# Design review: a minibinder against bacterial protein ArsC

Target, bacterial protein ArsC: MTKRQVLFLCTGNSCRSQLAEAIVNARLGDRWQAVSAGTVPAGYVHPLAMAALAEIGIHHAGRSKLADEFRDVAFDVVVTVCDAAAEECPLWLGLGRRVHHSFPDPARTGDMADFRAVRDAIAREIPLLLEQMTA

Starting binder: SEALERFWQALANFWAAFLAVVEEGDPDAREEFERYREELERLFEEHEEVQEFAESFREFYEALRRRYERVERRNQ

In silico complex, binder last:
């Protein structure tokens, strides 16, 4: 059975989209292949996002990258995870299906508790969203 | 592990000090930024389990250092 492909899009591709990519690949990897990208990539993955994943046993080797890298990929679903990404998403991306599901920016304060909260919200809400896409 | 938790806490403090210097313009945060930078480097050198994240931290660390140095040059 071929895995469905999902792209998580945010502005910087350093926190929220990386968390979503890692969680989907770790927990739904039998049915989904997740990648992530940014509209204006930060050029790094936030270490506290990596720490939050490591706390739940997920060791993610992510890279902050531009959505153009995936120009030739036909994603089944594109999820915009911040409000700016929903408005900035290229027209050529997500022609099949585009869904918006935003989360707070945990990097605004630098508080580890905010990274944990967003990690947990993503872990709870994104699998439900993707399950609806297969119904 | 205790070493990873100390590293994450030092990193959180480092990030908070970075924001205070570069976005809030708080000159008093400069000493804290340098102190936490030194602590991160020490923990990185002392603990093998921290070194497995070296590539991702190097990219992050270098990006922040360049931005910090631009702000410091402007303030001199």
């Amino acid at each position: 059975m071929t895995k469905r492909q999902v792209l998580f899009l945010c502005t910087g591709n350093s926190c929220r989209s990386q968390l979503a990519e890692a969680i989907v690949n770790a927990r739904l990897g039998d049915r989904w292949q997740a990648v992530s990208a940014g509209t204006v990539p930060a050029g790094y993955v936030h270490p506290l996002a990596m720490a939050a994943l490591a706390e739940i046993g997920i060791h993610h080797a992510g890279r902050s990258k531009l959505a153009d890298e995936f120009r030739d990929v036909a994603f089944d679903v594109v999820v915009t995870v911040c409000d700016a990404a929903a408005e900035e998403c290229p027209l050529w991306l997500g022609l099949g299906r585009r869904v918006h599901h935003s989360f707070p920016d945990p990097a605004r304060t630098g508080d580890m508790a905010d990274f944990r909260a967003v990690r947990d919200a993503i872990a709870r809400e994104i699998p439900l969203l993707l399950e609806q896409m297969t119904a | 592990s205790e070493a990873l938790e100390r590293f994450w806490q030092a990193l959180a403090n480092f990030w908070a000090a970075f924001l205070a210097v570069v976005e809030e313009g708080d000159p008093d945060a400069r000493e804290e930024f340098e102190r936490y930078r030194e602590e991160l480097e020490r923990l990185f050198e002392e603990h093998e389990e921290v070194q497995e994240f070296a590539e991702s931290f190097r990219e992050f660390y270098e990006a922040l250092r360049r931005r910090y140095e631009r702000v410091e040059r402007r303030n001199q």

All structures and binding effects described here were predicted by computation, and none was measured.

## 1. E59Q

The binder's E59, in helix 3, lay at the edge of the interface, grazing target G43 and Y44. There was reason to expect that E59Q made binding stronger, and it became the working design. Q59 only brushed target Y44, but binder E52 gained a hydrogen bond to target H59, and binder F53 settled against target A51. Removing the charge may have let helix 3 seat better.

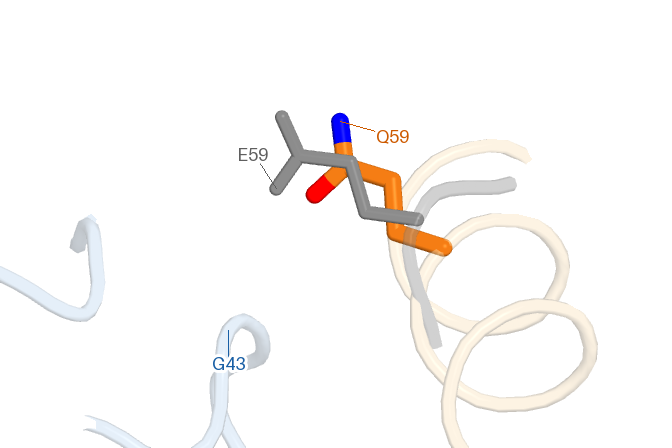
E59Q beside target G43, with the old side chain in gray, the new one in orange and the target in blue. The close-ups each come from a single predicted structure, whose polar contacts are dashed; the description keeps to bonds found in a majority of the models.

## 2. L11V

L11V shortened a helix 1 side chain that rested on target P47 and L48. This mutant was predicted to outperform the working design by a wide margin and was carried forward. V11 kept only the contact with L48, while binder F57 moved against P47. The smaller hydrophobic residue probably left room for helix 3 to close on that proline.

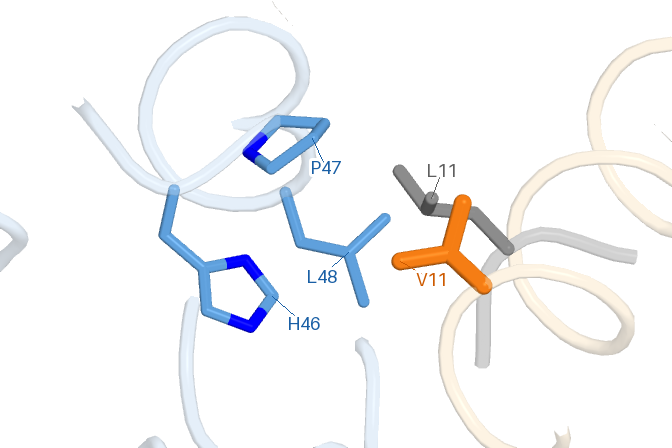
L11V with target H46, P47 and L48.

## 3. F7M

The binder's F7, in helix 1, made only glancing contact with target P47, L48 and A51. Upon F7M, the modelled complex formed far less readily, and the replacement was dropped. M7 grazed A51 alone, and binder W15 lost its packing against target A107. The rigid ring may have braced neighbouring interface residues despite its own light contact.

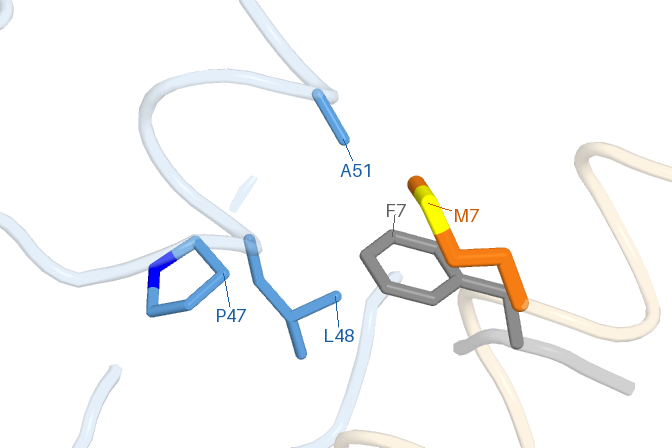
F7M with target P47, L48 and A51.

## 4. W8L+F60D

This mutant changed W8 in helix 1, which lay against target L48, E55, M112 and R116, and F60 in helix 3, which covered target Y44, H46 and P47. W8L+F60D was expected to make binding much weaker and was not kept. No reliable bound arrangement emerged. Losing two large rings and bringing a charge to a largely nonpolar patch were plausible causes, but their effects could not be separated.

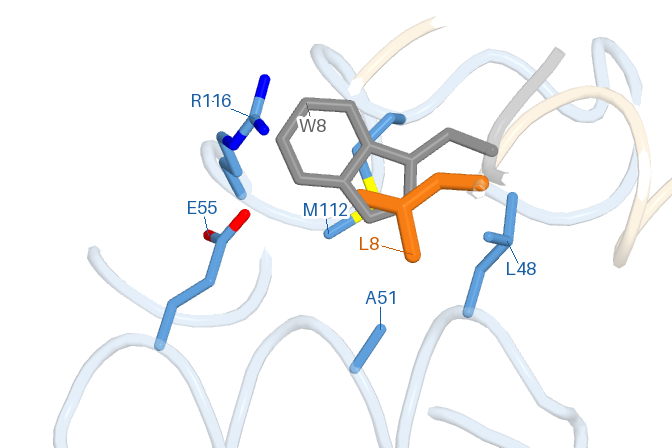
W8L with target L48, A51, E55, M112 and R116.

## 5. F60I

F60I changed only the binder's ring over target Y44, H46 and P47. In the prediction, this mutant fell far short of the working design, which stayed in place. The binder could not be positioned with confidence, so its new contacts were unknown. Hydrophobicity alone seemed insufficient here, perhaps because isoleucine branches near the backbone and lacks the reach of phenylalanine.

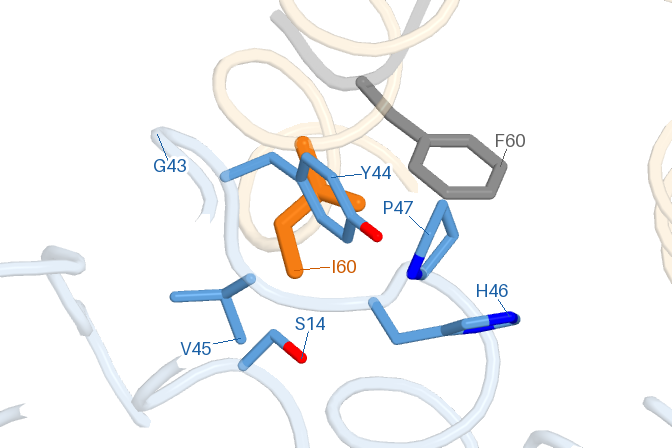
F60I laid onto the earlier design's pose, with target Y44, H46 and P47 among the surrounding residues.

## 6. R67M

Farther along helix 3, the binder's R67 skimmed target A42 and Y44. With R67M, the complex was computed to form much less readily, so arginine stayed. M67 found no lasting contact, and packing was lost between binder W8 and target L48 and between binder W15 and target A107. The long, charged side chain may have helped orient the binder, though its light contacts did not explain so large a loss.

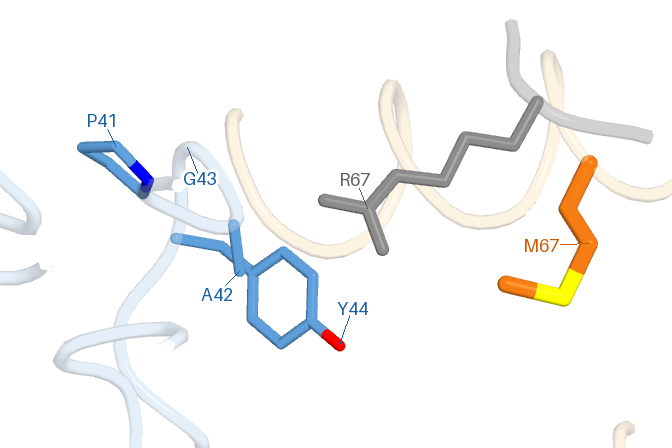
R67M with target P41, A42, G43 and Y44.

## 7. L19Y

L19Y placed a larger, aromatic side chain in helix 1, where leucine just reached target R108. There was reason to expect far weaker binding, and the mutant was set aside. Y19 still only grazed R108. Binder W8 traded target M112 and R116 for A51, and binder F57 left target P47. Binder E5 formed a salt bridge with target R116 but also approached the like-charged target E55. The extra bulk appeared to disturb packing well beyond its own site.

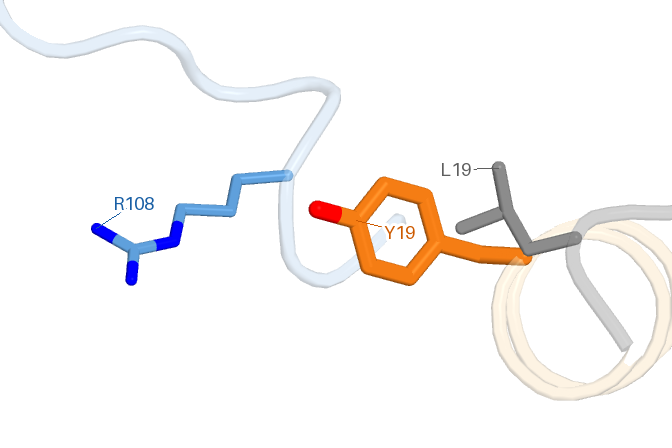
L19Y with target R108.

## 8. F53G+F60Y

Both replacements fell in helix 3, where F53 lay across target M50, A51 and A54, and F60 across target Y44, H46 and P47. The binder carrying F53G+F60Y was predicted to underperform the working design and was not adopted.

The binder shifted, with G53 making no stable contact. Y60 hydrogen-bonded to the backbone of target V45 and leaned on V45, P47 and M50. Binder W8 left target R116 for A51 and a hydrogen bond to E55, binder E5 paired with R116, and binder W15 lost both its hydrogen bond and its packing at target A107. Glycine probably left a hydrophobic patch uncovered, although either replacement could have driven the shift.

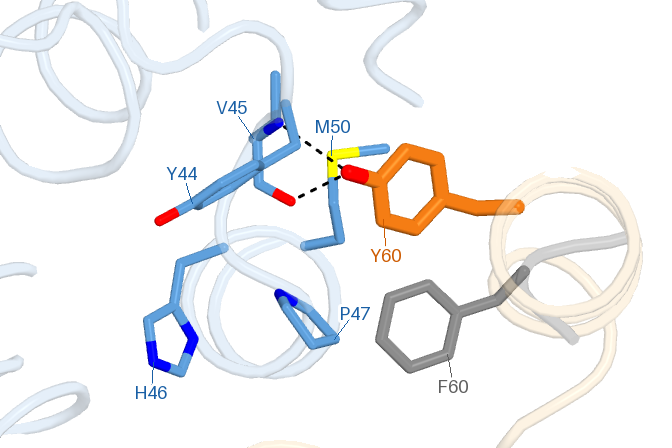
F60Y with target Y44, V45, H46, P47 and M50, the old binder laid onto the new pose.

## 9. W8Y

The binder's W8 spanned a mixed target surface of nonpolar L48 and M112 and charged E55 and R116. Upon W8Y, the modelled complex formed more readily, and this mutant became the working design. Y8 fitted against target L48, A51 and M112 and hydrogen-bonded to E55, while binder E5 gained a salt bridge to target R116. A smaller ring with a polar tip seemed to suit this boundary between nonpolar and charged surface.

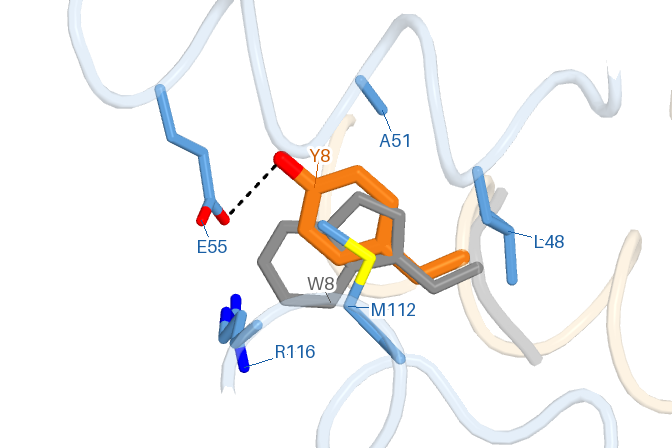
W8Y with target L48, A51, E55, M112 and R116.

## 10. A12T

A12, in the binder's helix 1, lightly met the target loop at G110 and D111. A12T was expected to make binding neither stronger nor weaker, and alanine was retained. T12 pressed against both loop residues and hydrogen-bonded to the G110 backbone. The cost of stripping water from these polar groups may have cancelled the benefit of pairing them.

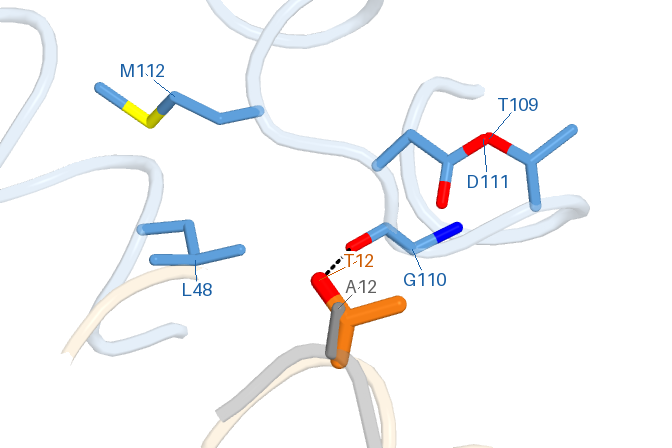
A12T with target L48, T109, G110, D111 and M112.

## 11. Y8V

Y8V removed the binder's ring that contacted target L48, A51 and M112 and hydrogen-bonded to E55. This mutant trailed the working design in predicted binding and was dropped. V8 reached only M112. Binder L4 moved onto target A51, A54 and E55, but binder E5 lost its salt bridge, and binder W15 and L64 lost their packing against target A107 and Y44, respectively. Valine was probably too short to fill the site.

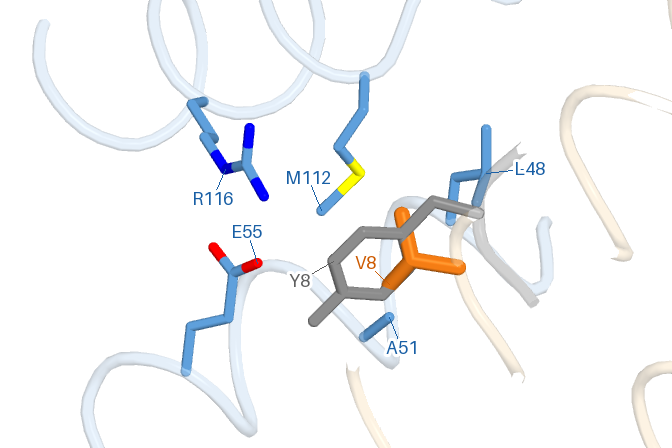
Y8V with target L48, A51, E55, M112 and R116.

## 12. Y8H+F60M

This mutant altered binder Y8, which engaged target L48, A51, E55 and M112, and binder F60, which sat over target Y44, H46 and P47. With Y8H+F60M, the complex was predicted to form more readily, and both replacements entered the working design.

H8 held target L48 and M112, and M60 kept the phenylalanine's partners. Binder W15 added contacts with target H46 and G110, while binder E5 lost its salt bridge. A compact ring and a flexible methionine may have let W15 settle closer, but neither replacement could be credited alone.

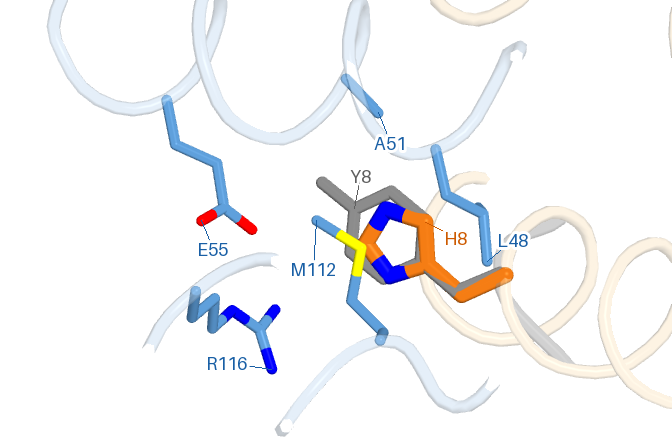
Y8H with target L48, A51, E55, M112 and R116.

## 13. F53N

F53N put a small polar amide where the binder's ring had covered target M50, A51 and A54. There was reason to expect that it weakened binding greatly, so phenylalanine stayed. N53 made no persistent contact, and the other contacts were unchanged. This pointed to lost hydrophobic packing against the target helix as the likely cause.

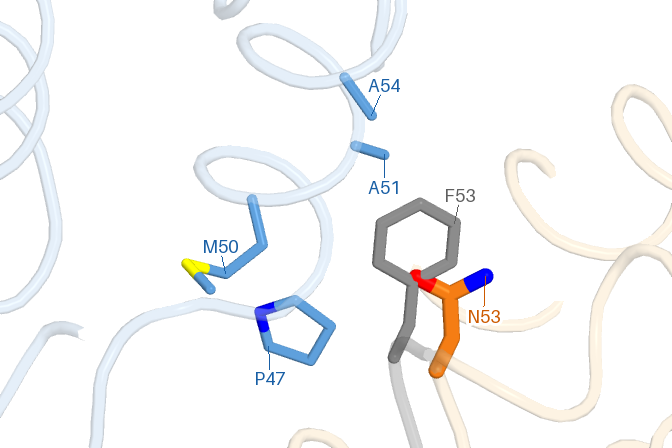
F53N with target P47, M50, A51 and A54.

## 14. F57V+M60L

The binder's F57 and M60 both met target P47 from helix 3, and M60 also reached target Y44 and H46. The binder carrying F57V+M60L was computed to perform far below the working design and was discarded. It had no trustworthy placement on the target. Two shorter, branched side chains may have failed to enclose the proline, though each one's share was unknown.

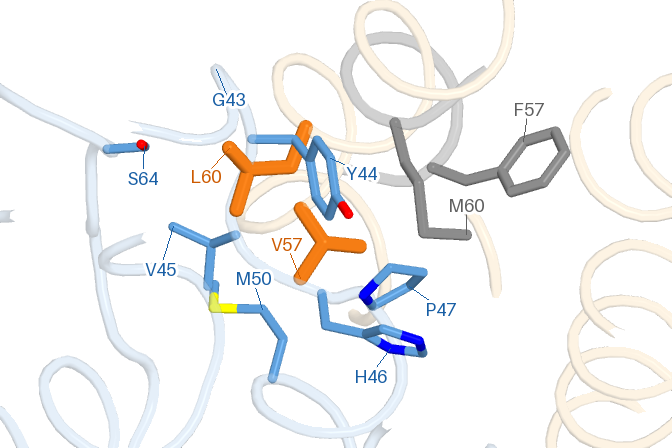
F57V+M60L laid onto the earlier design's pose, near target residues including Y44, H46, P47 and M50.

## 15. E52D

E52, in the binder's helix 3, hydrogen-bonded to target H59. Upon E52D, the modelled complex formed about as readily as before, and glutamate was retained. The shorter D52 kept the charge but had no steady partner. The hydrogen bond therefore seemed to contribute little, as is common where water can substitute.

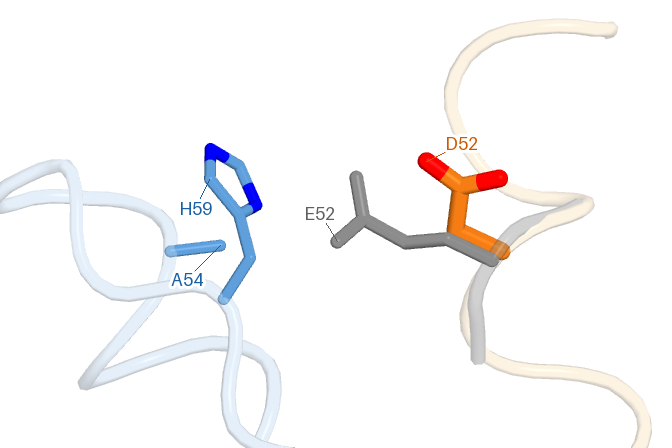
E52D with target A54 and H59.

## 16. L19V+F57L

L19V+F57L trimmed two binder side chains, L19 at the fringe of target R108 and F57 against target P47. The pair was expected to make binding much weaker and was not carried forward. V19 lost touch with the target, L57 still met P47, and binder W15 lost its contacts with target H46 and G110. Either original residue may have helped hold W15 in place, with L19 just one helical turn from it.

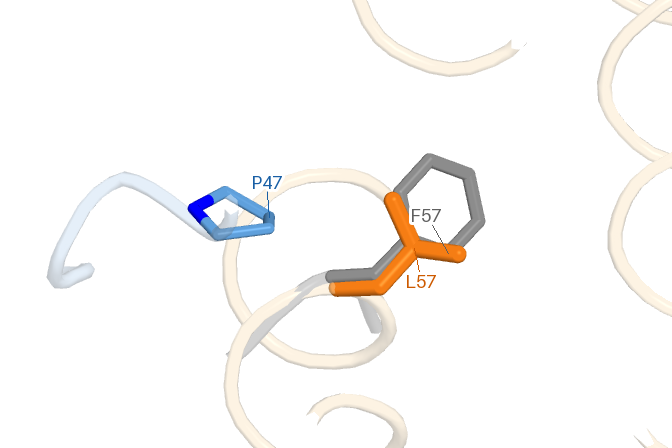
F57L with target P47.

## 17. H8I

The binder's H8 rested against target L48 and M112. Carrying H8I, the binder underperformed the working design in predicted binding, so histidine stayed. I8 kept both contacts and added target A51, while binder F7 and V11 closed on target P47. However, binder E5 came near target E55. That repulsion, or the loss of a polar ring beside charged residues, may have outweighed the added packing.

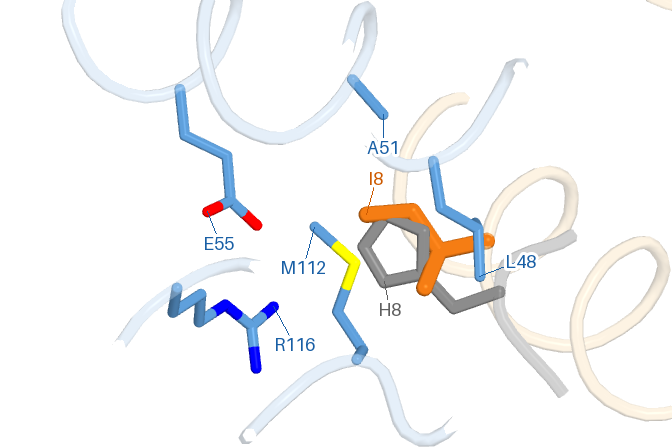
H8I with target L48, A51, E55, M112 and R116.

## 18. F7I

F7I put a branched side chain in place of the helix 1 ring that skirted target P47, L48 and A51. The complex was predicted to form far less readily, and the working design stood. I7 made no stable contact. Binder F53 slid from target M50 and A54 to P47 and L48, binder E52 lost its hydrogen bond, and binder H8 gained target A51. Together with F7M, this suggested that F7 positioned other interface side chains.

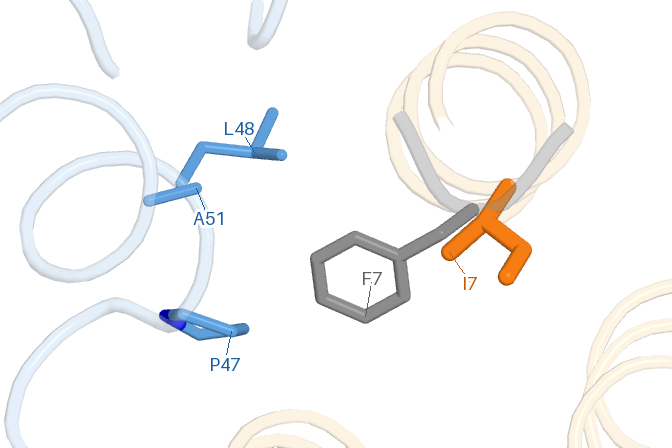
F7I with target P47, L48 and A51.

## The best design and what ArsC wants from a binder

The best design carried W8H+L11V+E59Q+F60M relative to the start. It was predicted to bind far better than the starting binder, with a confidently modelled interface.

Final sequence: SEALERFHQAVANFWAAFLAVVEEGDPDAREEFERYREELERLFEEHEEVQEFAESFRQMYEALRRRYERVERRNQ

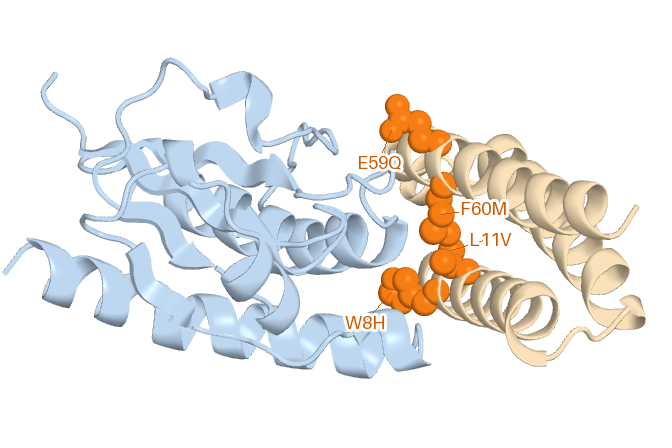
The final complex, with the target in pale blue, the binder in pale orange and the side chains changed from the start as orange spheres.

The predictions favored a largely hydrophobic face, built from helices 1 and 3, around target P47 and L48. On binder helix 1, they preferred a modest polar ring at position 8, histidine or tyrosine, against target L48 and M112, and a small valine at position 11. Binder W15, never itself replaced, lay against target H46, A107 and G110 and hydrogen-bonded to the A107 backbone. Its contacts often thinned when predicted binding fell.

On binder helix 3, they favored phenylalanine at position 53 over target M50, A51 and A54, and neutral glutamine at 59. Position 60 suited methionine or phenylalanine over target Y44, H46 and P47, with binder A63 and L64 also covering Y44. Binder F57 appeared worth keeping against target P47, though it was changed only in double mutants.

The predictions disfavored aliphatic residues at binder position 8, small or polar ones at 53, and isoleucine at 60, where leucine and aspartate also fared poorly in pairs. They also disfavored the replacements tried at binder F7, L19 and R67, however lightly those residues met the target. Gaining a hydrogen bond at position 12 or losing one at 52 made little difference to predicted binding.